# Mutational analysis of a nanobody against a *Paenibacillus* DUF1871 protein

The target is a DUF1871 domain-containing protein from *Paenibacillus*.

Target sequence: MDKNLNEIKEIINEWNPIKIEPLLDDEYTVEVQLINDYLQKHEDITFSDLGEKINDIFDNKFKGYFIKTEESFYIAKKILKTK

Starting nanobody, numbered sequentially along the chain: QVQLVESGGGSVQAGGSLRLSCAASGVTLRDYITGWFRQAPGKQREFVAAILGLRDPAYYADSVKGRFTITRDNAKNTMYLQMDSLKPEDTAVYYCNALARRGSPDNPDYWGQGTQVTVSS

All structures and outcomes are computed: each effect is judged by how a prediction scores the interface, and nothing is measured in the laboratory.

## Around target Tyr65 and the acidic pair Asp26 and Glu27

The first step applies G35Y/R102M to the starting nanobody, which is the template until a superior design replaces it. Gly35 in CDR1 makes a backbone hydrogen bond to target Tyr65, while Arg102 in CDR3 lies against target Leu24, Asp26 and Glu27 and forms a salt bridge with Asp26. The result is a large predicted loss, with no reliable placement of the nanobody. Crowding near Tyr65 or removal of the salt bridge could be responsible.

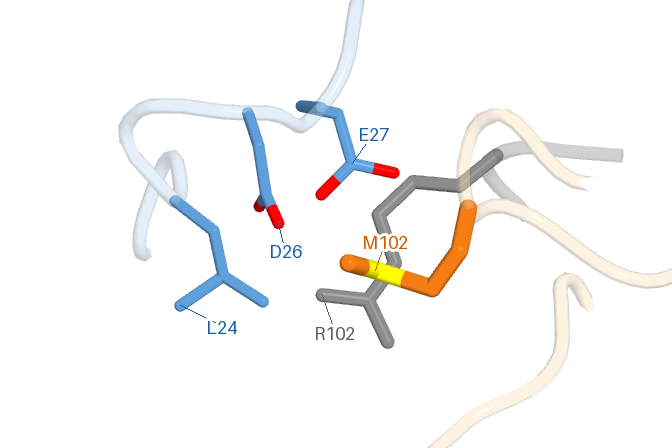
R102M, with the old side chain in gray, the new one in orange, and target Leu24, Asp26 and Glu27 in blue. Dashes in these pictures mark polar contacts in a single prediction; some don't hold up in repeat predictions, and the text doesn't count them.

In G53R/N97T, the CDR2 glycine only grazes target Glu21, whereas Asn97 rests on target Tyr65 and hydrogen bonds to it through both backbone and side chain. The variant is far inferior by the score, and its binding mode is uncertain. Threonine may be too short to reproduce the asparagine's bond, or arginine may not fit in place of glycine.

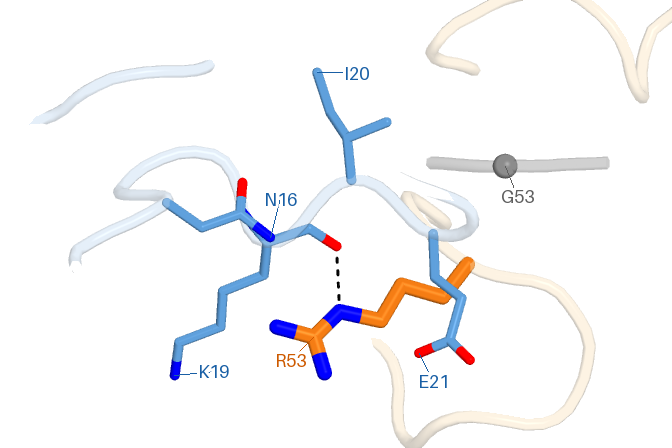
G53R beside target Asn16, Lys19, Ile20 and Glu21.

The next step is T34L/G35W/P57Y/Y59Q. Thr34 and Pro57 lightly touch target Tyr65 and Glu21, respectively, Gly35 bonds to Tyr65, and Tyr59 leans on target Lys19. These mutations are expected to reduce affinity sharply, and no convincing complex emerges. Both variants with an aromatic residue at 35 fare badly, which suggests limited room there, although neither isolates that mutation.

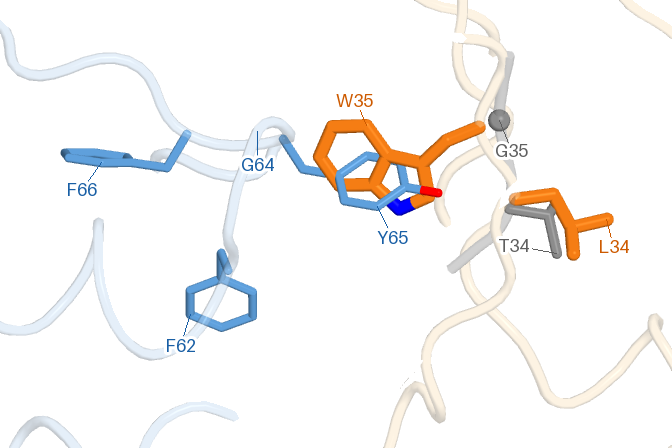
G35W/T34L laid onto the template's pose, with target Phe62, Gly64, Tyr65 and Phe66.

L54V/L99H replaces two leucines. Leu54 pairs its backbone with that of target Glu21 and contacts Pro22, and Leu99 sits against target Phe62 and Tyr65. A predicted loss follows, without a dependable pose. Polar histidine may suit the two aromatic rings less well than leucine, though the shorter valine could also contribute.

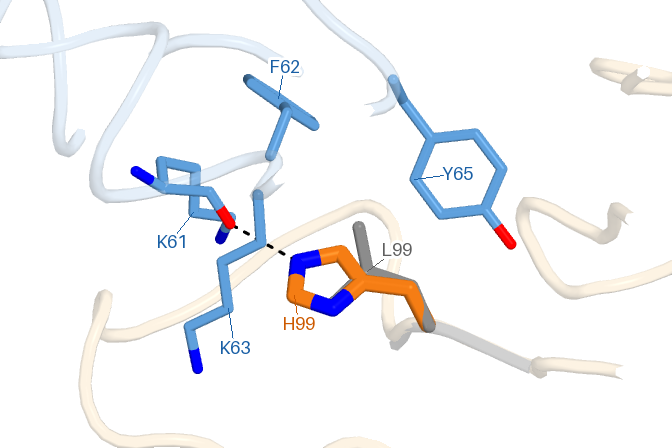
L99H near target Lys61, Phe62, Lys63 and Tyr65.

R101L/D109W exchanges two charged CDR3 residues for hydrophobic ones. Arg101 forms a salt bridge with target Glu27, and Asp109 brushes target Lys63. By the score the pair is far inferior, and its contacts cannot be assigned. Leaving Glu27 without this positive partner is a plausible cost, as is the bulk of tryptophan.

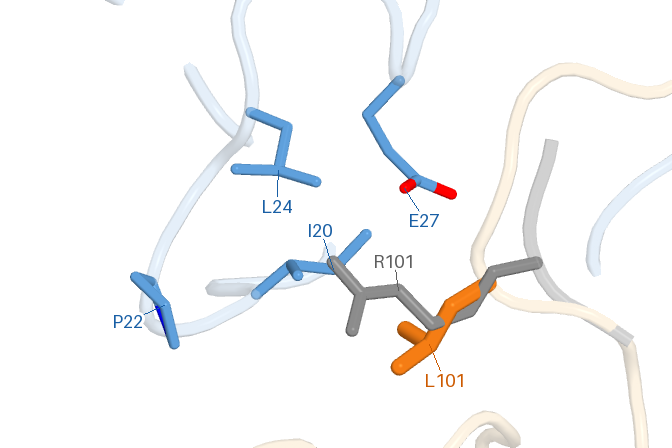
R101L with target Ile20, Pro22, Leu24 and Glu27.

## The target's Ile18 to Pro22 loop and the nanobody's CDR3

L52T/R102G shortens Leu52, which contacts target Ile18, and removes the arginine side chain that spans target Leu24, Asp26 and Glu27. This step is expected to enhance affinity, and the variant becomes the template. Thr52 hydrogen bonds to the backbone of target Lys19 and pairs its own backbone with that of Glu21, while the Gly102 backbone bonds to Glu27. Nanobody Ile33 now reaches target Ile20, and Ser104 and Asn107 take over from Ala100 and Pro105 at target Lys61. Smaller side chains may let both loops approach closely enough for backbone bonding, but the credit cannot be divided.

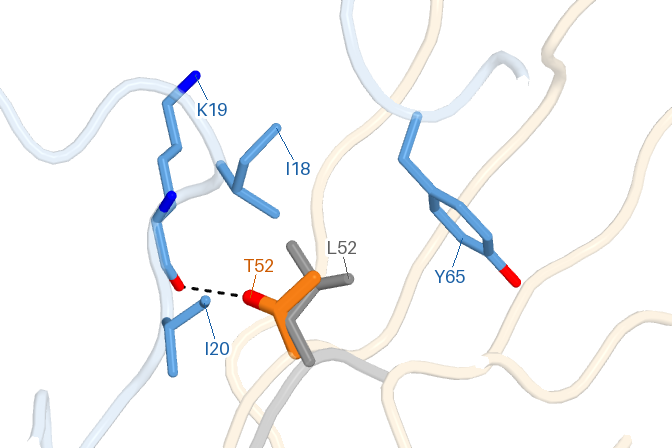
L52T among target Ile18, Lys19, Ile20 and Tyr65.

T52N/A98I/L99G/P105L alters the newly bonded Thr52 and three CDR3 residues: Ala98 at the edge of target Tyr65, Leu99 on target Phe62 and Tyr65, and Pro105, now on target Val30. The predicted loss is large, and no trustworthy pose remains. Glycine at 99 probably uncovers the aromatic patch, and asparagine may not match threonine's bonding geometry.

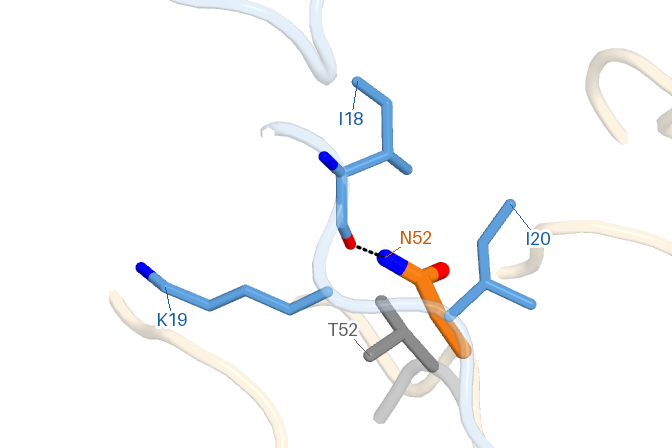
T52N beside target Ile18, Lys19 and Ile20.

G53S/L54I/R101D/S104N also spans both loops. Gly53 and Leu54 adjoin target Glu21, Arg101 engages target Glu27 and the Pro22 backbone, and the Ser104 backbone bonds to target Lys61. Affinity is expected to fall steeply. The complex is too uncertain to inspect, but an aspartate at 101 would plausibly repel Glu27.

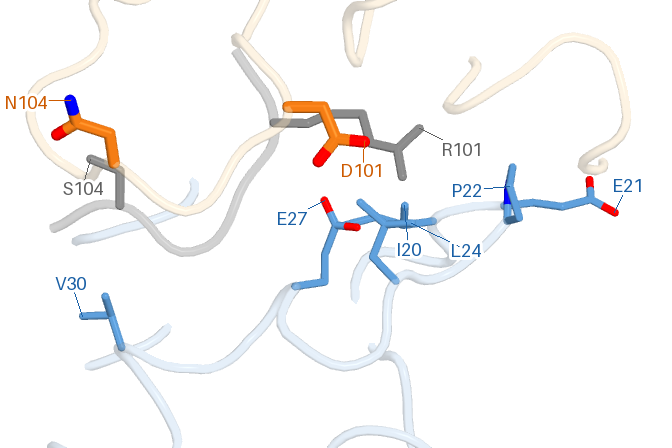
R101D/S104N laid onto the template's pose, with target Ile20, Glu21, Pro22, Leu24, Glu27 and Val30.

L54I/D109N changes Leu54, on target Glu21 and Pro22, and Asp109, which in this template forms a salt bridge with target Lys63. The variant is about equivalent by the score and is not carried forward. Ile54 keeps the leucine's contacts, Asn109 only skims Lys63, and nanobody Asn107 leaves target Lys61. The salt bridge appears dispensable, and the backbone bond at 54 forms with either isomer.

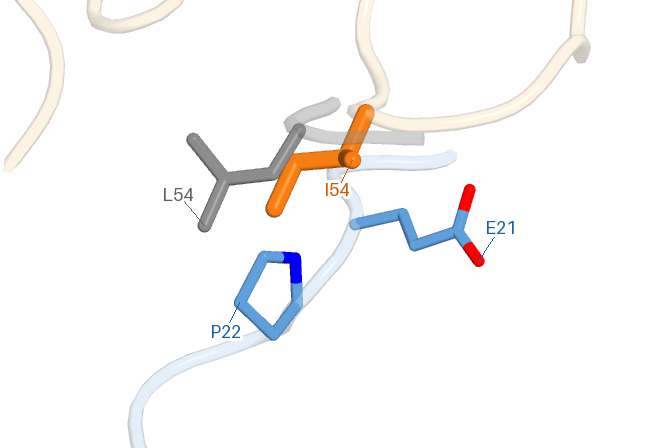
L54I against target Glu21 and Pro22.

## Target Tyr65 and the charged residues Glu21, Asp26 and Lys63

A50I/A98S modifies two alanines, Ala50 packed against target Tyr65 and Ala98 in marginal contact with it. A large predicted loss results. Ile50 still meets Tyr65, joined by framework Phe47, but Ser98 has no stable partner. In CDR3, Gly103 gains a backbone bond with target Asp26 as Ser104 loses its bond to target Lys61. Extra bulk at 50 may shift the nanobody, though these contacts do not explain the size of the loss.

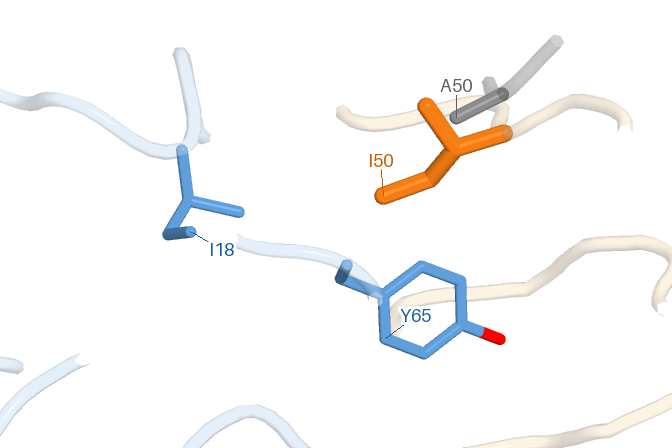
A50I with target Ile18 and Tyr65.

G103Y/D109S replaces a glycine loosely adjoining target Asp26, Glu27, Thr29 and Val30, along with the aspartate paired with target Lys63. The variant is inferior by the score. Tyr103 packs against Asp26 and hydrogen bonds to it, while Ser109 scarcely reaches Lys63. Nanobody Gly102 switches its bond from Glu27 to target Lys61, Ser104 releases Lys61, and Ile33 leaves target Ile20. The tyrosine's contacts may come at the expense of the loop's earlier fit.

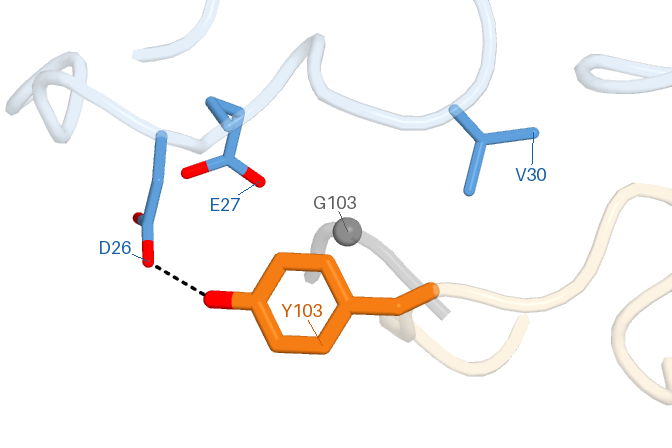
G103Y near target Asp26, Glu27 and Val30.

L54I/R55N/D56E/D109N repeats the earlier pair at 54 and 109 and adds mutations of Arg55, which grazes target Glu21, and Asp56, which has no consistent contact. The outcome is a predicted gain, and all four enter the template. Asn55 packs against Glu21 and bonds to it through backbone and side chain, with Glu56 just touching it. Nanobody Arg101 adds packing on target Glu27, and Asn107 again leaves target Lys61. Because L54I/D109N alone is neutral, the gain probably arises at 55 and 56, and the contacts point to Asn55.

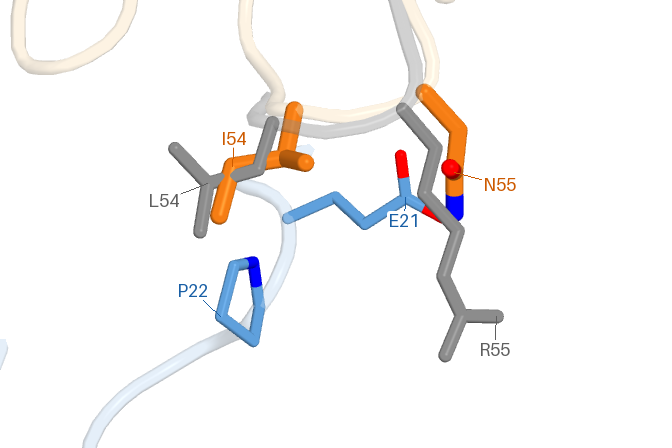
L54I/R55N alongside target Glu21 and Pro22.

## The target's aromatic pair and the loop around Lys19

In T34S/E56R/Y59N/L99P, Thr34 and Glu56 have only glancing contacts with target Tyr65 and Glu21, Tyr59 rests on target Lys19, and Leu99 covers target Phe62 and Tyr65. The combination is expected to reduce affinity greatly. Ser34 stays peripheral and Arg56 engages Lys19, but Asn59 loses contact and Pro99 retains only Tyr65. Hydrogen bonds from nanobody Asn55 and Ser104 also disappear. Proline may both cover less of the aromatic pair and distort CDR3, although it is not tested alone.

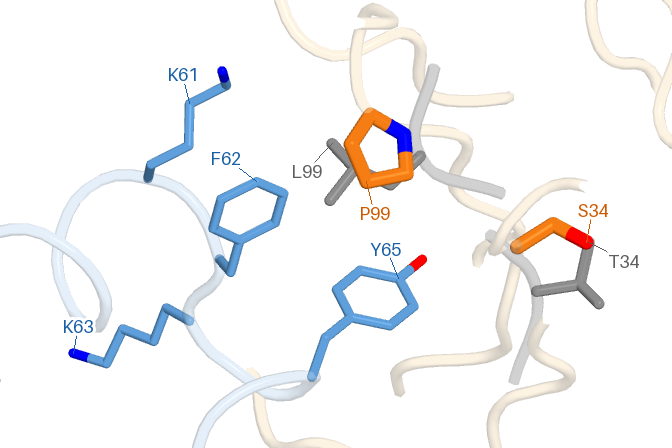
L99P/T34S with target Lys61, Phe62, Lys63 and Tyr65.

A50F/T52Y/G53R/L99P changes Ala50 and Leu99, both on target Tyr65, together with Thr52, bonded to target Lys19 and Glu21, and its lightly contacting neighbor Gly53. This design is far inferior by the score and cannot be placed with confidence. Three large side chains probably overfill the space beside the target loop, compounding any cost of the proline.

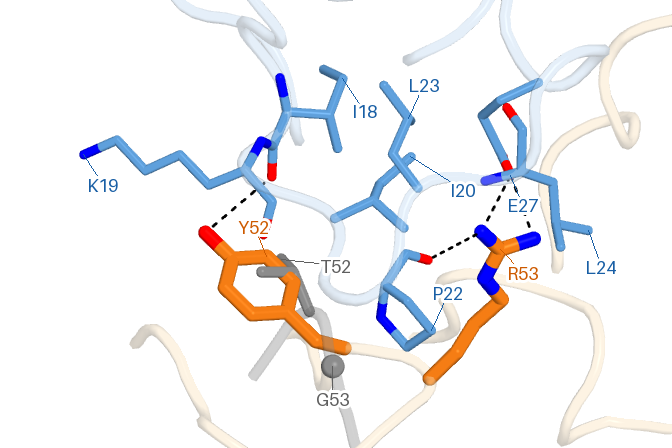
T52Y/G53R near target Ile18, Lys19, Ile20, Pro22, Leu23, Leu24 and Glu27.

I33F/P57A/G103R/P105S acts on all three CDRs. Ile33 contacts target Ile20, Phe62 and Tyr65, and Pro105 contacts target Val30, while Pro57 and Gly103 touch the target only lightly. The step brings a large predicted loss. Yet Phe33 adds target Ile18 and a backbone bond to Tyr65, and Arg103 forms salt bridges with target Asp26 and Glu27. Against this, Ala57 and Ser105 make little contact, Thr52 trades its bond with target Glu21 for one with Ile18, and Arg101 no longer packs against Glu27. The added contacts may not repay the disturbance of existing ones.

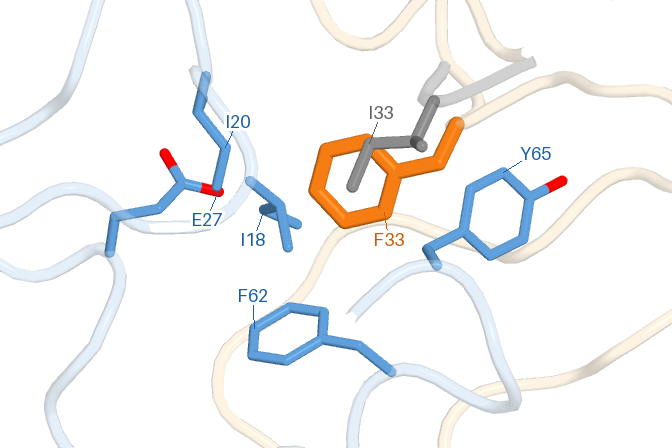
I33F among target Ile18, Ile20, Glu27, Phe62 and Tyr65.

## CDR2 and the CDR3 segment facing target Leu24 to Val30

Y59Q/G102Y replaces the tyrosine on target Lys19 and the glycine whose backbone bonds to target Glu27. The pair is expected to reduce affinity. Gln59 keeps the Lys19 contact, and Tyr102 lies on target Leu24 and Glu27, hydrogen bonding to the latter. However, nanobody Ile33, Asn55 and Arg101 each lose an interaction, suggesting that bulk at 102 may unsettle the wider interface.

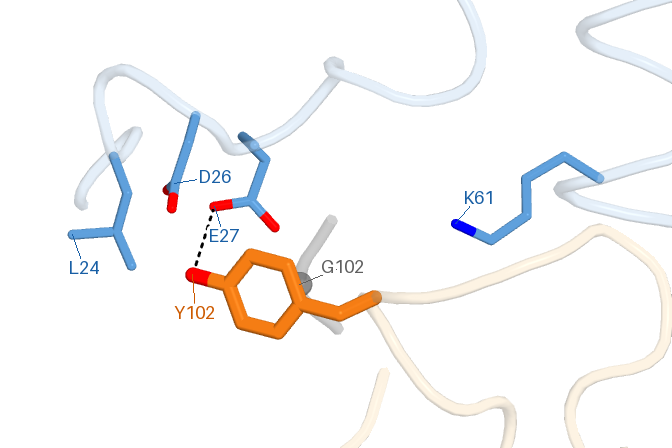
G102Y with target Leu24, Asp26, Glu27 and Lys61.

N55R/G102R restores two original arginines in place of residues bonded to target Glu21 and Glu27, respectively. By the score, the double reversion is inferior. Arg55 hardly engages Glu21, and Arg102 lies on target Leu24 and Glu27 without a salt bridge, while nanobody Ser104 loses its bond to target Lys61. Well-placed hydrogen bonds seem to serve these two positions better than complementary charge.

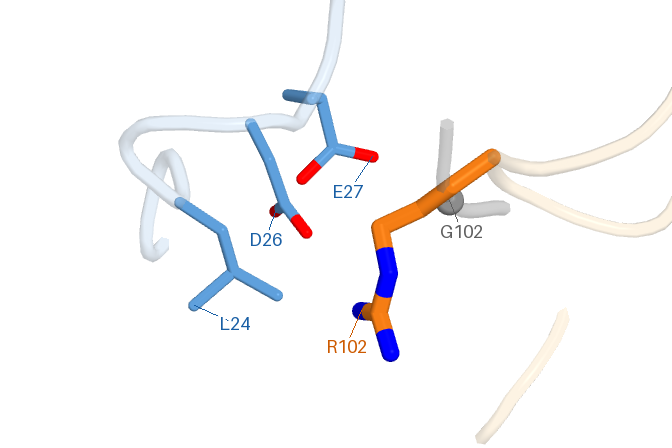
G102R beside target Leu24, Asp26 and Glu27.

A58T/P105Y changes Ala58, which lacks a regular partner, and Pro105, which sits on target Val30. The variant is superior by the score and is adopted as the template. Tyr105 stays on Val30, and Thr58 just reaches target Lys19. Nanobody Ile33 gains target Ile18 and a backbone bond to Tyr65, and framework Phe47 also meets that tyrosine. Either mutation might improve the overall seating, since the local contacts change little.

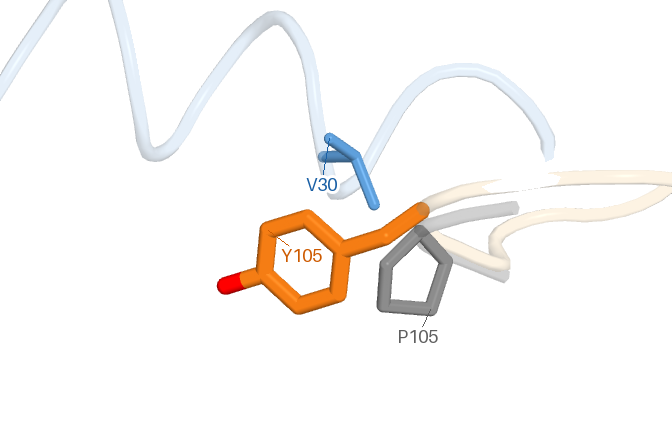
P105Y against target Val30.

G102R/Y105R places arginines at Gly102, now bonded through its backbone to target Glu27 and Lys61, and at Tyr105, on target Val30. The predicted loss is large. Arg102 contacts target Leu24 and Glu27 and forms a salt bridge with Asp26, and Arg105 remains on Val30. The glycine's bonds are gone, however, as are the contacts of nanobody Phe47 with target Tyr65 and of Tyr59 with target Ile18. This again fits a preference for glycine at 102, although removing Tyr105 may share the blame.

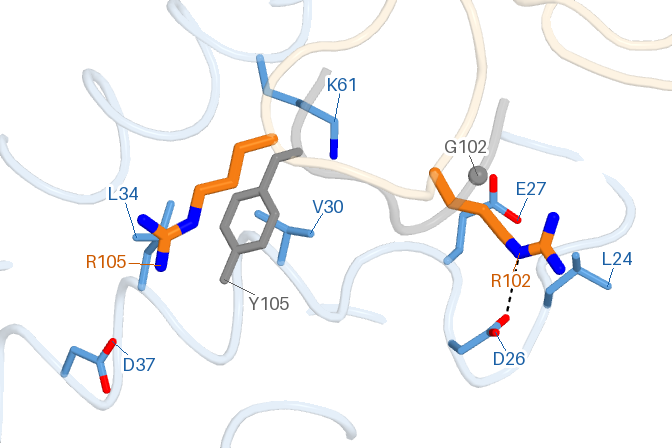
G102R/Y105R with target Leu24, Asp26, Glu27, Val30, Leu34, Asp37 and Lys61.

## The whole interface

The best design carries L52T/L54I/R55N/D56E/A58T/R102G/P105Y/D109N. It is far superior to the start by the score, and its interface is predicted with confidence.

Final sequence: QVQLVESGGGSVQAGGSLRLSCAASGVTLRDYITGWFRQAPGKQREFVAAITGINEPTYYADSVKGRFTITRDNAKNTMYLQMDSLKPEDTAVYYCNALARGGSYDNPNYWGQGTQVTVSS

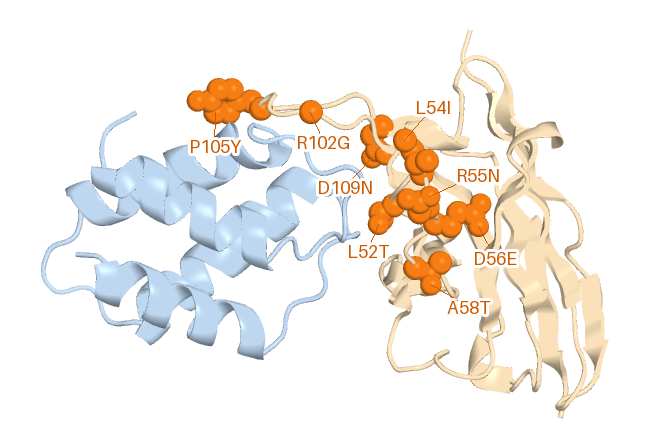
The final complex, with the target in pale blue, the nanobody in pale orange, and side chains that differ from the start as orange spheres.

The predictions favor a binder that encloses target Tyr65 and covers the adjacent Phe62. Nanobody Ile33, Phe37, Phe47 and Leu99 supply the hydrophobic surface, Asn97 supplies hydrogen bonds, and the small Gly35 and Ala50 appear to leave the necessary room. Along the target's Ile18 to Pro22 loop, they favor compact polar residues at 52 and 55, glycine at 53, leucine or isoleucine at 54, and tyrosine at 59. In CDR3, the preferred arrangement has Arg101 paired with target Glu27, glycines at 102 and 103, and Tyr105 on target Val30, with no need for a charge at 109.

Because every step combines mutations, these individual preferences remain inferences. The predictions disfavor designs that add bulk at 35, 50, 52, 53, 102 or 103, or that replace Asn97, Leu99 or Arg101. They also give no support to adding arginines simply because the target surface is acidic, since the new salt bridges come with lost backbone hydrogen bonds and lower expected affinity.